Designing a minibinder against ribosome-binding factor A

The target is ribosome-binding factor A from Chloroflexus aurantiacus: MAKHRLQQVADTMQRVLGDVIQKELKDPRVGFATVTGVEVSADLQHAKVRISVMGSPEEREAAMAALQRARGFLRKRVAEEMSYMRFVPELHLIQDTSLDYTMHMDEVFRAIQHERLVNPPKLDDEQ

The starting binder is an 83-residue miniprotein: DEEREIRIVKLIFKNLARHVKRLKKEMIDKVSESDKKEVKEILKKIKSAFKEAKEEDDLEEMIKIRVKIYKLLKKLMEIKEKN

Computed backbone of the complex, before any changes:
């Protein structure tokens, strides 16, 4: 019973956060961030929000920083969409790096960086 | 765990598809006629890439297609920002 309620809260939070990030955050550095999972503590006070971001390491860092700056806005929007709850959990935004750490992807990005030492590209990574 | 990674990449494809749908609606009537042609070509390539991803079962190939779609979406965003 308690596990079912926690999962329902987590699922709803994942949907709400995904919609808000996609539709309402105007900072272009957020890019195409995807909420990949939400885990809510048993006391409903804390929620781990796993977010996958895309791009170079610098772009991914900027995206997470922008999301961290928006954390208060995200929590407010969750509170509004889940008003039936007495309490909305604190959001802990965690980068999901499971796809970014594959050996193949790391090798591709490093090869691109090596080529850039001679003639740095300025177009594909700027936005 | 590969099963979890496949679930994650499928969530990312779903999210990217929603971005494409929204961008298409936002851009189709607001860009210049010359940009409309380029936008339509990019959207066609994106649609083809999603079709490839649906038919793909291999995680590494799905990740490559994800990168392909990301780069096409960046081009679309650059066109949007010019207008």
């Amino acid at each position: 019973m308690a596990k079912h309620r926690l999962q329902q809260v987590a699922d709803t939070m994942q949907r709400v956060l995904g919609d808000v990030i996609q539709k309402e955050l105007k900072d272009p550095r957020v890019g195409f961030a995807t909420v990949t999972g939400v885990e809510v503590s048993a006391d409903l006070q804390h929620a781990k929000v796993r977010i996958s971001v895309m791009g170079s390491p610098e772009e991914r860092e900027a995206a997470m920083a922008a999301l961290q700056r928006a954390r208060g806005f995200l929590r407010k929007r969750v509170a509004e969409e889940m008003s039936y709850m007495r309490f909305v959990p604190e959001l802990h935004l965690i980068q999901d790096t499971s796809l970014d750490y594959t050996m193949h992807m790391d090798e591709v990005f490093r090869a691109i960086q090596h080529e850039r030492l001679v003639n740095p590209p300025k177009l594909d990574d700027e936005q | 765990d590969e099963e979890r990674e496949i679930r994650i990449v499928k969530l990312i494809f779903k999210n990217l598809a929603r971005h494409v749908k929204r961008l298409k609606k936002e851009m189709i009537d607001k860009v210049s006629e010359s940009d409309k042609k380029e936008v339509k070509e990019i959207l066609k390539k994106i649609k083809s890439a999603f079709k490839e991803a649906k038919e793909e079962d291999d995680l590494e190939e799905m990740i490559k297609i994800r990168v392909k779609i990301y780069k096409l979406l960046k081009k679309l965003m650059e066109i949007k920002e010019k207008n």

The site spans the target's strand residues Ala33 to Thr36, the loop at Met54 and Gly55, and helices carrying Gln22, Phe32, Glu59 and Leu99. Binder helix 1 runs from target Leu99 across the strand to Gln22, while helix 3 covers Phe32 and Met54. All structures and effects here are computed, so real binding may differ. Each candidate is compared with its parent, the best design up to that point.

1. Combining p.Leu11Met, p.His19Lys and p.Tyr70Phe is predicted to weaken binding. Met11 still meets target Thr36, while Lys19 trades contact with target Gln22 for a hydrogen bond to the Gly31 backbone. Phe70 keeps the ring against target Phe32, Met54 and Gly55, but has no hydroxyl to offer Glu59. Binder Arg18 also lets go of Gln22, so the cost may be shared.

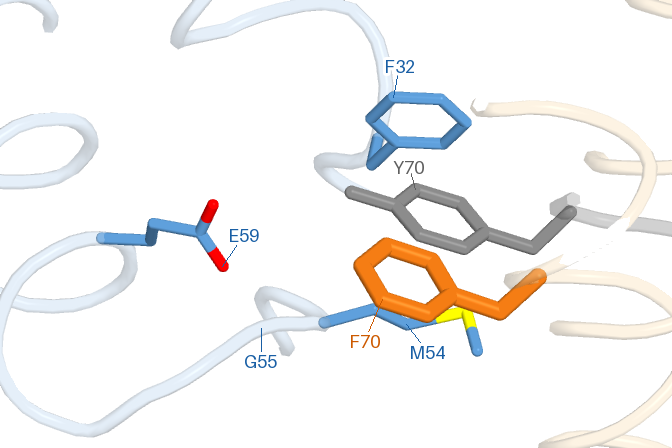
The p.Tyr70Phe substitution beside target Phe32, Met54, Gly55 and Glu59, with the old side chain gray, the new one orange and target residues blue. Throughout, dashed lines are the polar contacts of just the one model drawn; some don't hold up in repeat predictions, and the text doesn't count them.

2. The binder is altered by p.Asn15Phe, p.Leu16Ala and p.Glu81Phe. Its predicted grip is greatly loosened, and it can no longer be placed reliably. In the parent, Asn15 hydrogen-bonds to target Thr34 and the Ala33 backbone, Leu16 rests on target Phe32, and Glu81 makes no lasting contact. A bulky ring in the polar spot beside the strand is a plausible cause, though not an isolated one.

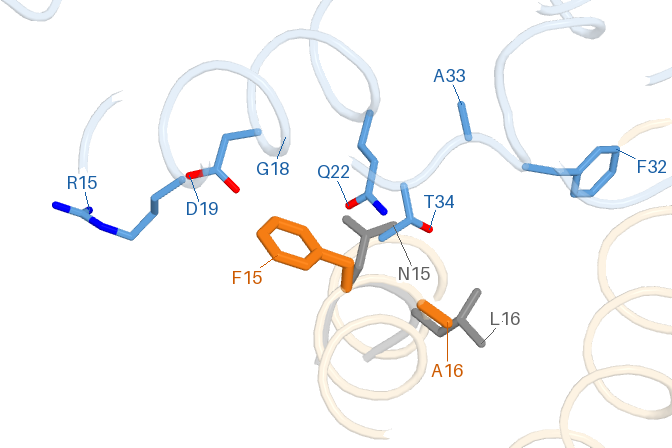
The p.Asn15Phe and p.Leu16Ala substitutions near target Gln22, Phe32, Ala33 and Thr34.

3. With p.Glu2Leu, p.Arg4Tyr and p.Arg66Ala, this is likely a better binder than the parent. Arg4 sat near target Arg50, a like charge, whereas Tyr4 hydrogen-bonds to target Asp96 and leans on Ser98. Ala66 gives up target Leu99 and only grazes Met54, and position 2 stays clear of the interface. The pose shifts, and binder Asn15 finds the Phe32 backbone. Relief of charge repulsion may contribute, and this candidate becomes the parent.

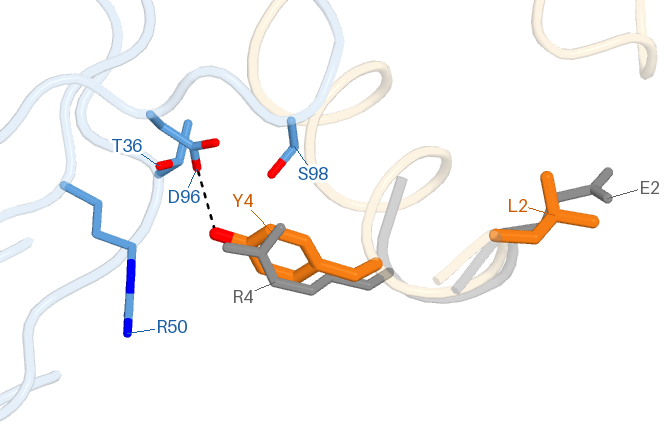
The p.Arg4Tyr and p.Glu2Leu substitutions, with target Thr36, Arg50, Asp96 and Ser98.

4. The short version for p.Tyr4Leu and p.Tyr70His: worse predicted binding. Leu4 loses the hold on target Asp96 and Ser98, and His70 retains target Phe32 and Met54 but not Gly55. Both positions may need the reach of tyrosine.

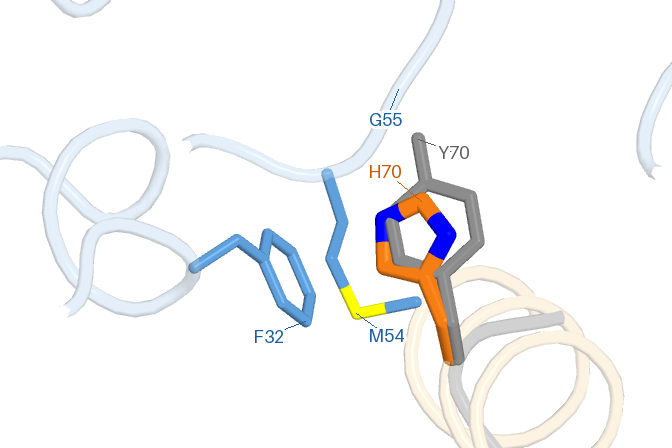
The p.Tyr70His substitution beside target Phe32, Met54 and Gly55, with the old binder laid onto the new pose.

5. Together, p.Glu60Ser, p.Val67Ile and p.Lys68Glu have essentially no predicted effect on binding. Ser60 skims target Thr102 and Asp106, and Ile67 adds target Met103 to the Met54 contact that valine made. Position 68 engages nothing with either charge. This edge seems permissive, and the parent stays.

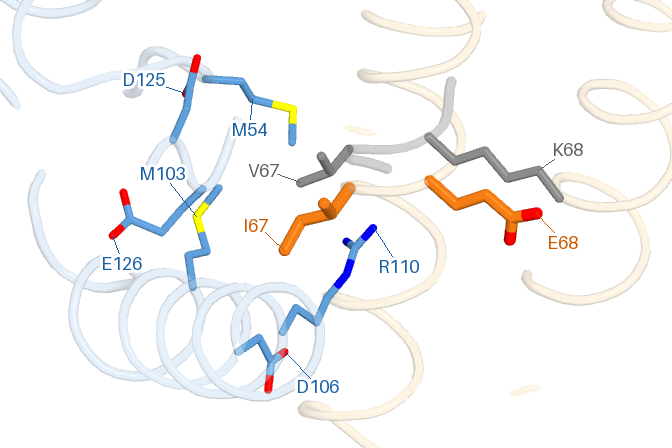
The p.Val67Ile and p.Lys68Glu substitutions, with target Met54, Met103, Asp106 and Arg110.

6. The binder receives p.Leu16Gln and p.Met77Gln, and its modelled grip tightens. Leu16 only brushed target Phe32 and Met54, and Gln16 brushes Met54 alone. Gln77 lies against Phe32 as methionine did. These contacts do not explain the gain, although polar amides may suit partly exposed positions. Both substitutions are carried forward.

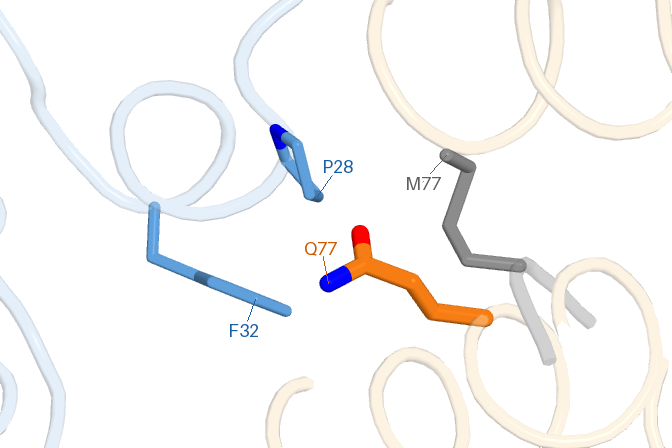
The p.Met77Gln substitution beside target Pro28 and Phe32.

7. Carrying p.Glu26Ala and p.Tyr70Ile, the candidate is likely a poorer binder than the parent. Position 26 is off the interface before and after. Ile70 keeps target Phe32 and Met54, but loses Gly55 and the hydrogen bond to Glu59. That makes it the likelier cause, and suggests that hydrophobicity alone is insufficient here.

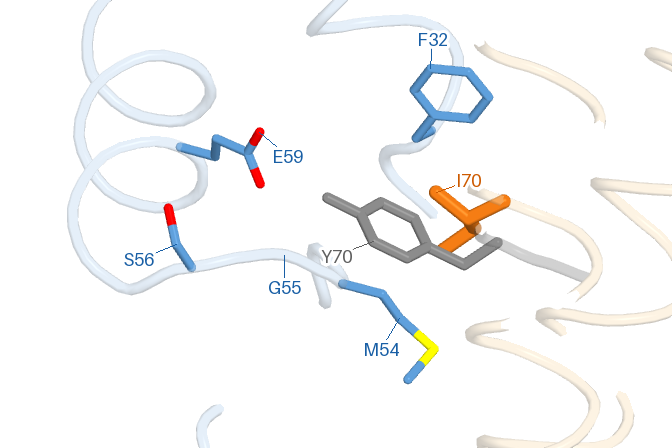
The p.Tyr70Ile substitution among target Phe32, Met54, Gly55, Ser56 and Glu59.

8. For p.Gln16Phe, p.His19Leu and p.Arg22Ser, the forecast is no real change. Phe16 settles against target Phe32 and Met54. Leu19 retains target Gln22 and Phe32 but drops the hydrogen bond to the Gly31 backbone, and Ser22 lacks arginine's bond to the Gln22 backbone. Extra packing may offset the lost bonds, and the parent is retained.

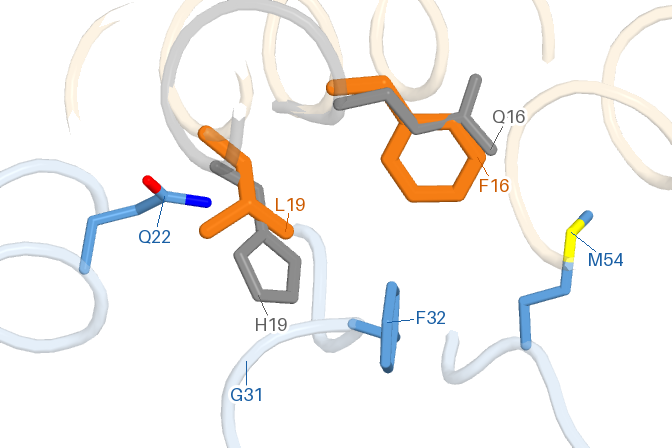
The p.His19Leu and p.Gln16Phe substitutions, with target Gln22, Gly31, Phe32 and Met54.

9. Introducing p.Leu11Met, p.Glu60Lys and p.Leu73Gly leaves predicted binding about the same. Met11 takes over leucine's contact with target Thr36, and Lys60 lies more fully against target Thr102. Gly73 all but abandons target Phe32, yet binder Gln16 now meets that ring, perhaps compensating. None is kept.

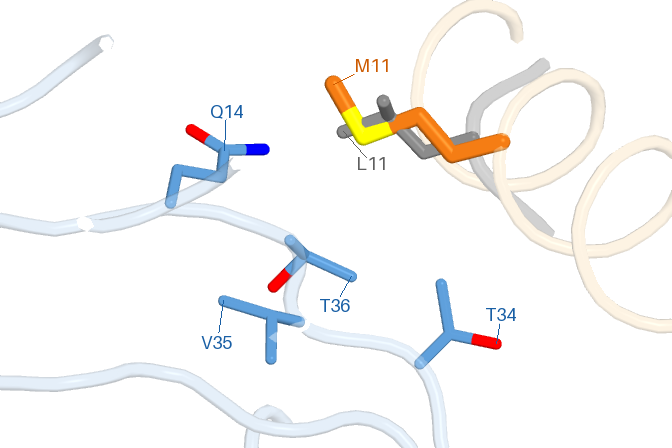
The p.Leu11Met substitution beside target Gln14, Thr34, Val35 and Thr36.

10. The binder is altered by p.Asn15Gln, p.His19Leu and p.Ile63Tyr. Its grip is expected to stay much as it was. Gln15 still touches target Thr34, but loses asparagine's hydrogen bonds to Gln22, Thr34 and the Gly31 and Ala33 backbones. Leu19 also forfeits its bond to Gly31. Tyr63 leaves target Thr102 and spreads over Met54, Leu99, Met103 and Met105, which may repay the polar losses. The parent stands.

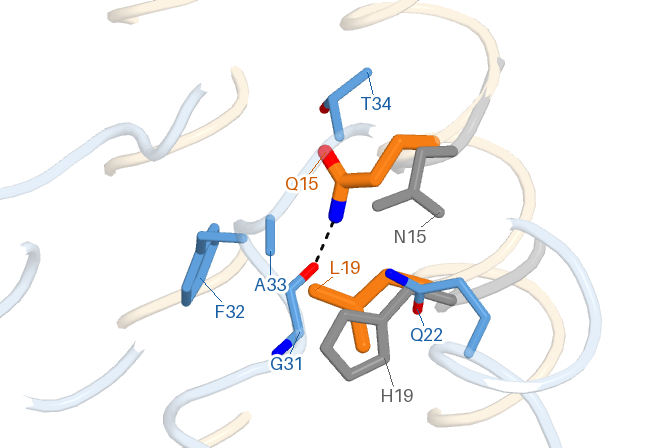
The p.Asn15Gln and p.His19Leu substitutions, with target Gln22 and Gly31 to Thr34.

11. With p.Glu5Asp, p.Ile63Val and p.Lys71Leu, the binder is likely on par with the parent. Asp5 keeps target Leu99 and adds hydrogen bonds to Ser98 and Thr102. The smaller Val63 holds target Met103 but releases Thr102, and Leu71 just reaches target Ile112. The new bonds bring no net advantage, so nothing is carried forward.

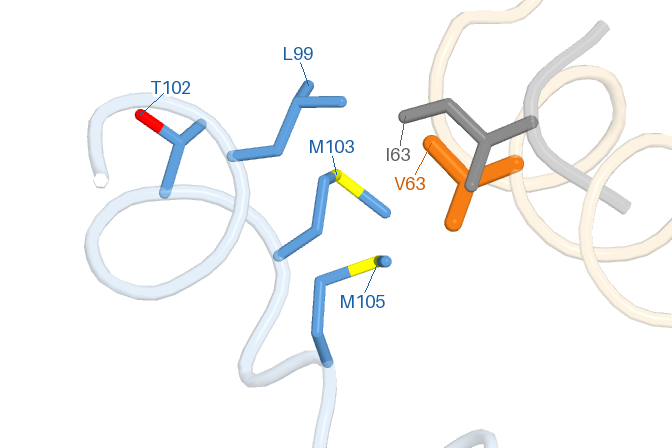
The p.Ile63Val substitution beside target Leu99, Thr102, Met103 and Met105.

12. The short version for p.Ile12Ala, p.His19Phe and p.Gln77Ser: far worse predicted binding. No dependable arrangement of the complex emerges. In the parent, Ile12 covers target Thr34, His19 fits among target Gln22, Gly31 and Phe32, and Gln77 meets Phe32. Leucine was tolerated at 19, so lost bulk at 12 or 77, or crowding by phenylalanine, seems likelier than loss of histidine itself.

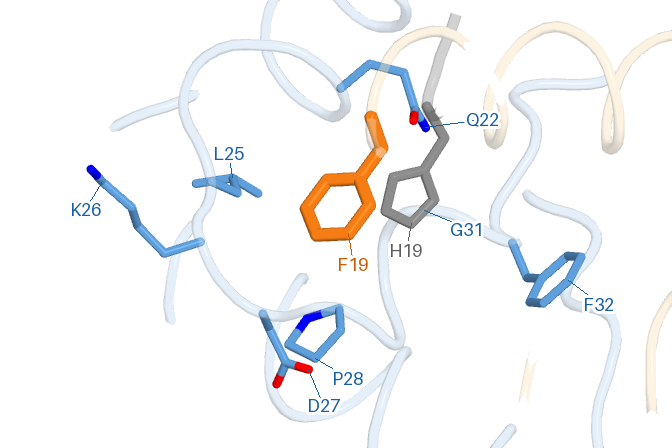
The p.His19Phe substitution, with target Gln22, Pro28, Gly31 and Phe32.

13. Together, p.Ala66Leu, p.Tyr70Glu and p.Leu73Tyr are predicted to weaken binding. Leu66 makes fuller contact with target Met54, and Tyr73 stays on target Phe32. Glu70, however, loses Gly55 and puts a negative charge beside target Glu59, formerly a hydrogen-bond partner. That repulsion is a reasonable suspect, although binder Leu11 and Asn15 also lose packing against the target strand.

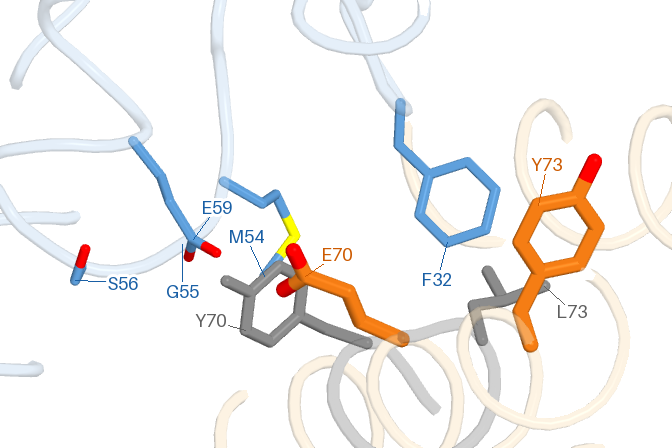
The p.Tyr70Glu and p.Leu73Tyr substitutions, with target Phe32, Met54, Gly55 and Glu59.

14. The binder takes p.Leu11Lys and p.Ala66Tyr, and its computed grip is about unchanged. Lys11 replaces packing against target Thr36 with a hydrogen bond to its backbone. Tyr66 extends across target Met54, Met105 and Phe109. The pose shifts, with binder Glu5 gaining target Thr102 as Ile63 loses it. There is apparently room for a ring at 66, but the parent stays.

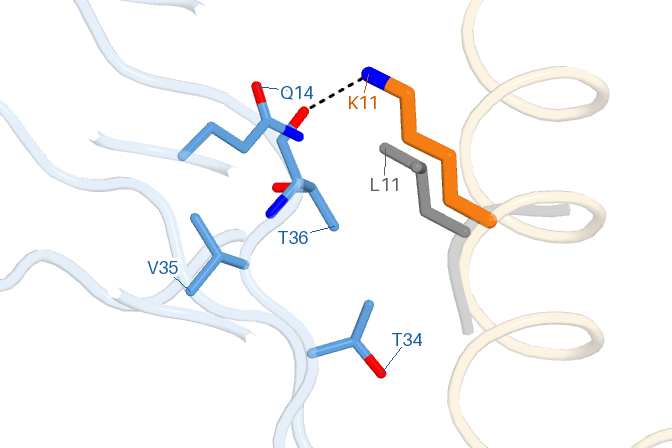
The p.Leu11Lys substitution beside target Gln14, Thr34, Val35 and Thr36.

15. With p.Glu5Gln, p.Ile8Val and p.Arg18Met, this is likely a better binder than the parent. Gln5 keeps target Leu99 and hydrogen-bonds to the Ser98 backbone, which its amide is well suited to do. Val8 preserves the contacts with target Thr36 and Leu99. Met18 surrenders a salt bridge to target Asp19 and instead lies along Asp19 and Gln22, suggesting that the charge was dispensable. The credit cannot be divided, and all three are carried forward.

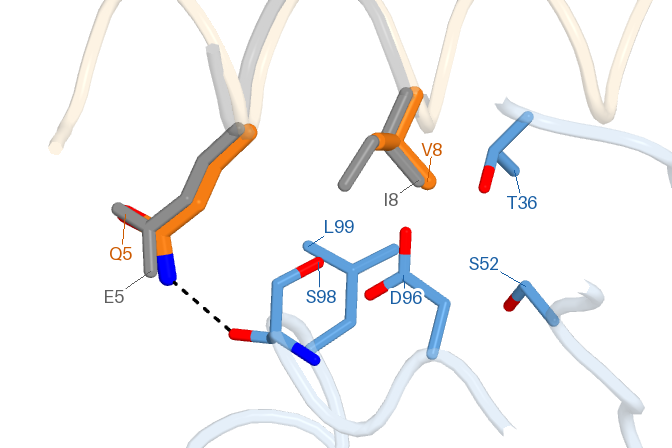
The p.Ile8Val and p.Glu5Gln substitutions, with target Thr36, Ser52, Asp96, Ser98 and Leu99.

16. For p.Leu11Met, p.Ile12Ser and p.Tyr70Phe, the forecast is worse binding. Met11 keeps target Thr36, but Ser12 makes only glancing contact with Thr34, which isoleucine covered. Phe70 again preserves the ring contacts without the bond to target Glu59. Further along helix 1, Met18 slips from target Asp19, and His19 and Arg22 from Gln22. Since Met11 was tolerated in candidate 9, positions 12 and 70 are the likelier causes.

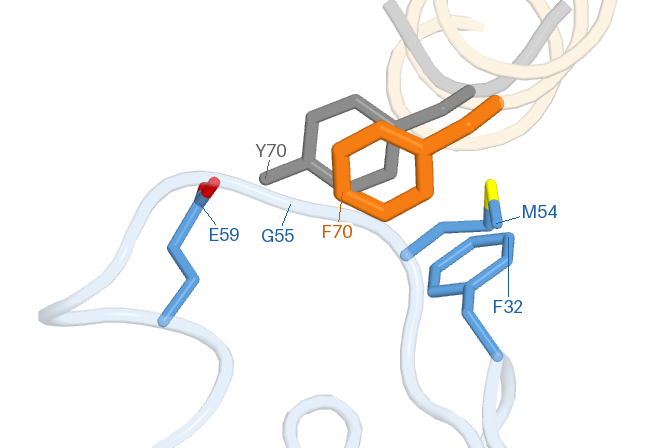
The p.Tyr70Phe substitution beside target Phe32, Met54, Gly55 and Glu59.

The best design is candidate 15, with a confidently modelled interface and far better predicted binding than the start. It carries p.Glu2Leu, p.Arg4Tyr, p.Glu5Gln, p.Ile8Val, p.Leu16Gln, p.Arg18Met, p.Arg66Ala and p.Met77Gln: DLEYQIRVVKLIFKNQAMHVKRLKKEMIDKVSESDKKEVKEILKKIKSAFKEAKEEDDLEEMIKIAVKIYKLLKKLQEIKEKN

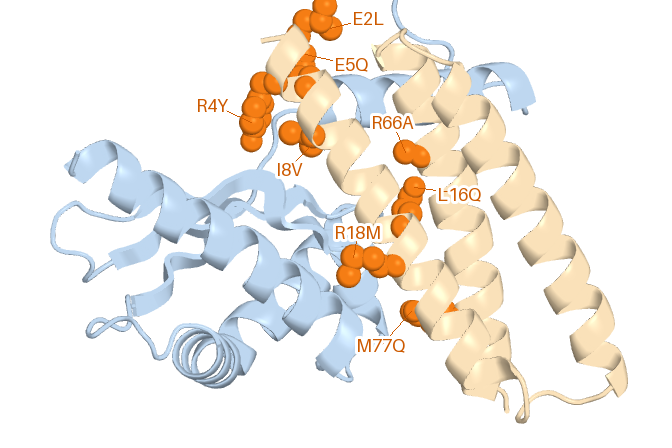
The final complex, with the target pale blue, the binder pale orange and side chains that differ from the start as orange spheres.

For this target, the predictions favor a helix 1 with aliphatic side chains at 8, 9 and 12 covering target Leu99, Thr36 and Thr34. Around these, they favor Tyr4 reaching target Asp96, Gln5 at the Ser98 backbone and Met18 along Asp19 and Gln22. Asn15 and His19 supply hydrogen bonds around target Gly31 to Thr34, though glutamine and leucine are tolerated there alongside Tyr63.

On helix 3, they favor Tyr70, its ring against target Phe32, Met54 and Gly55 and its hydroxyl toward Glu59, which also pairs with binder Lys74. Every candidate replacing this tyrosine fares worse, albeit always with other substitutions. Gln77 ends up hydrogen-bonded to the backbone of target Pro28. Binder positions 11, 60, 63 and 66 appear accommodating.

The predictions argue against a small residue at binder position 12, phenylalanine at 15 or 19, a positive charge facing target Arg50 and a negative one facing Glu59, with each inference resting on combined substitutions.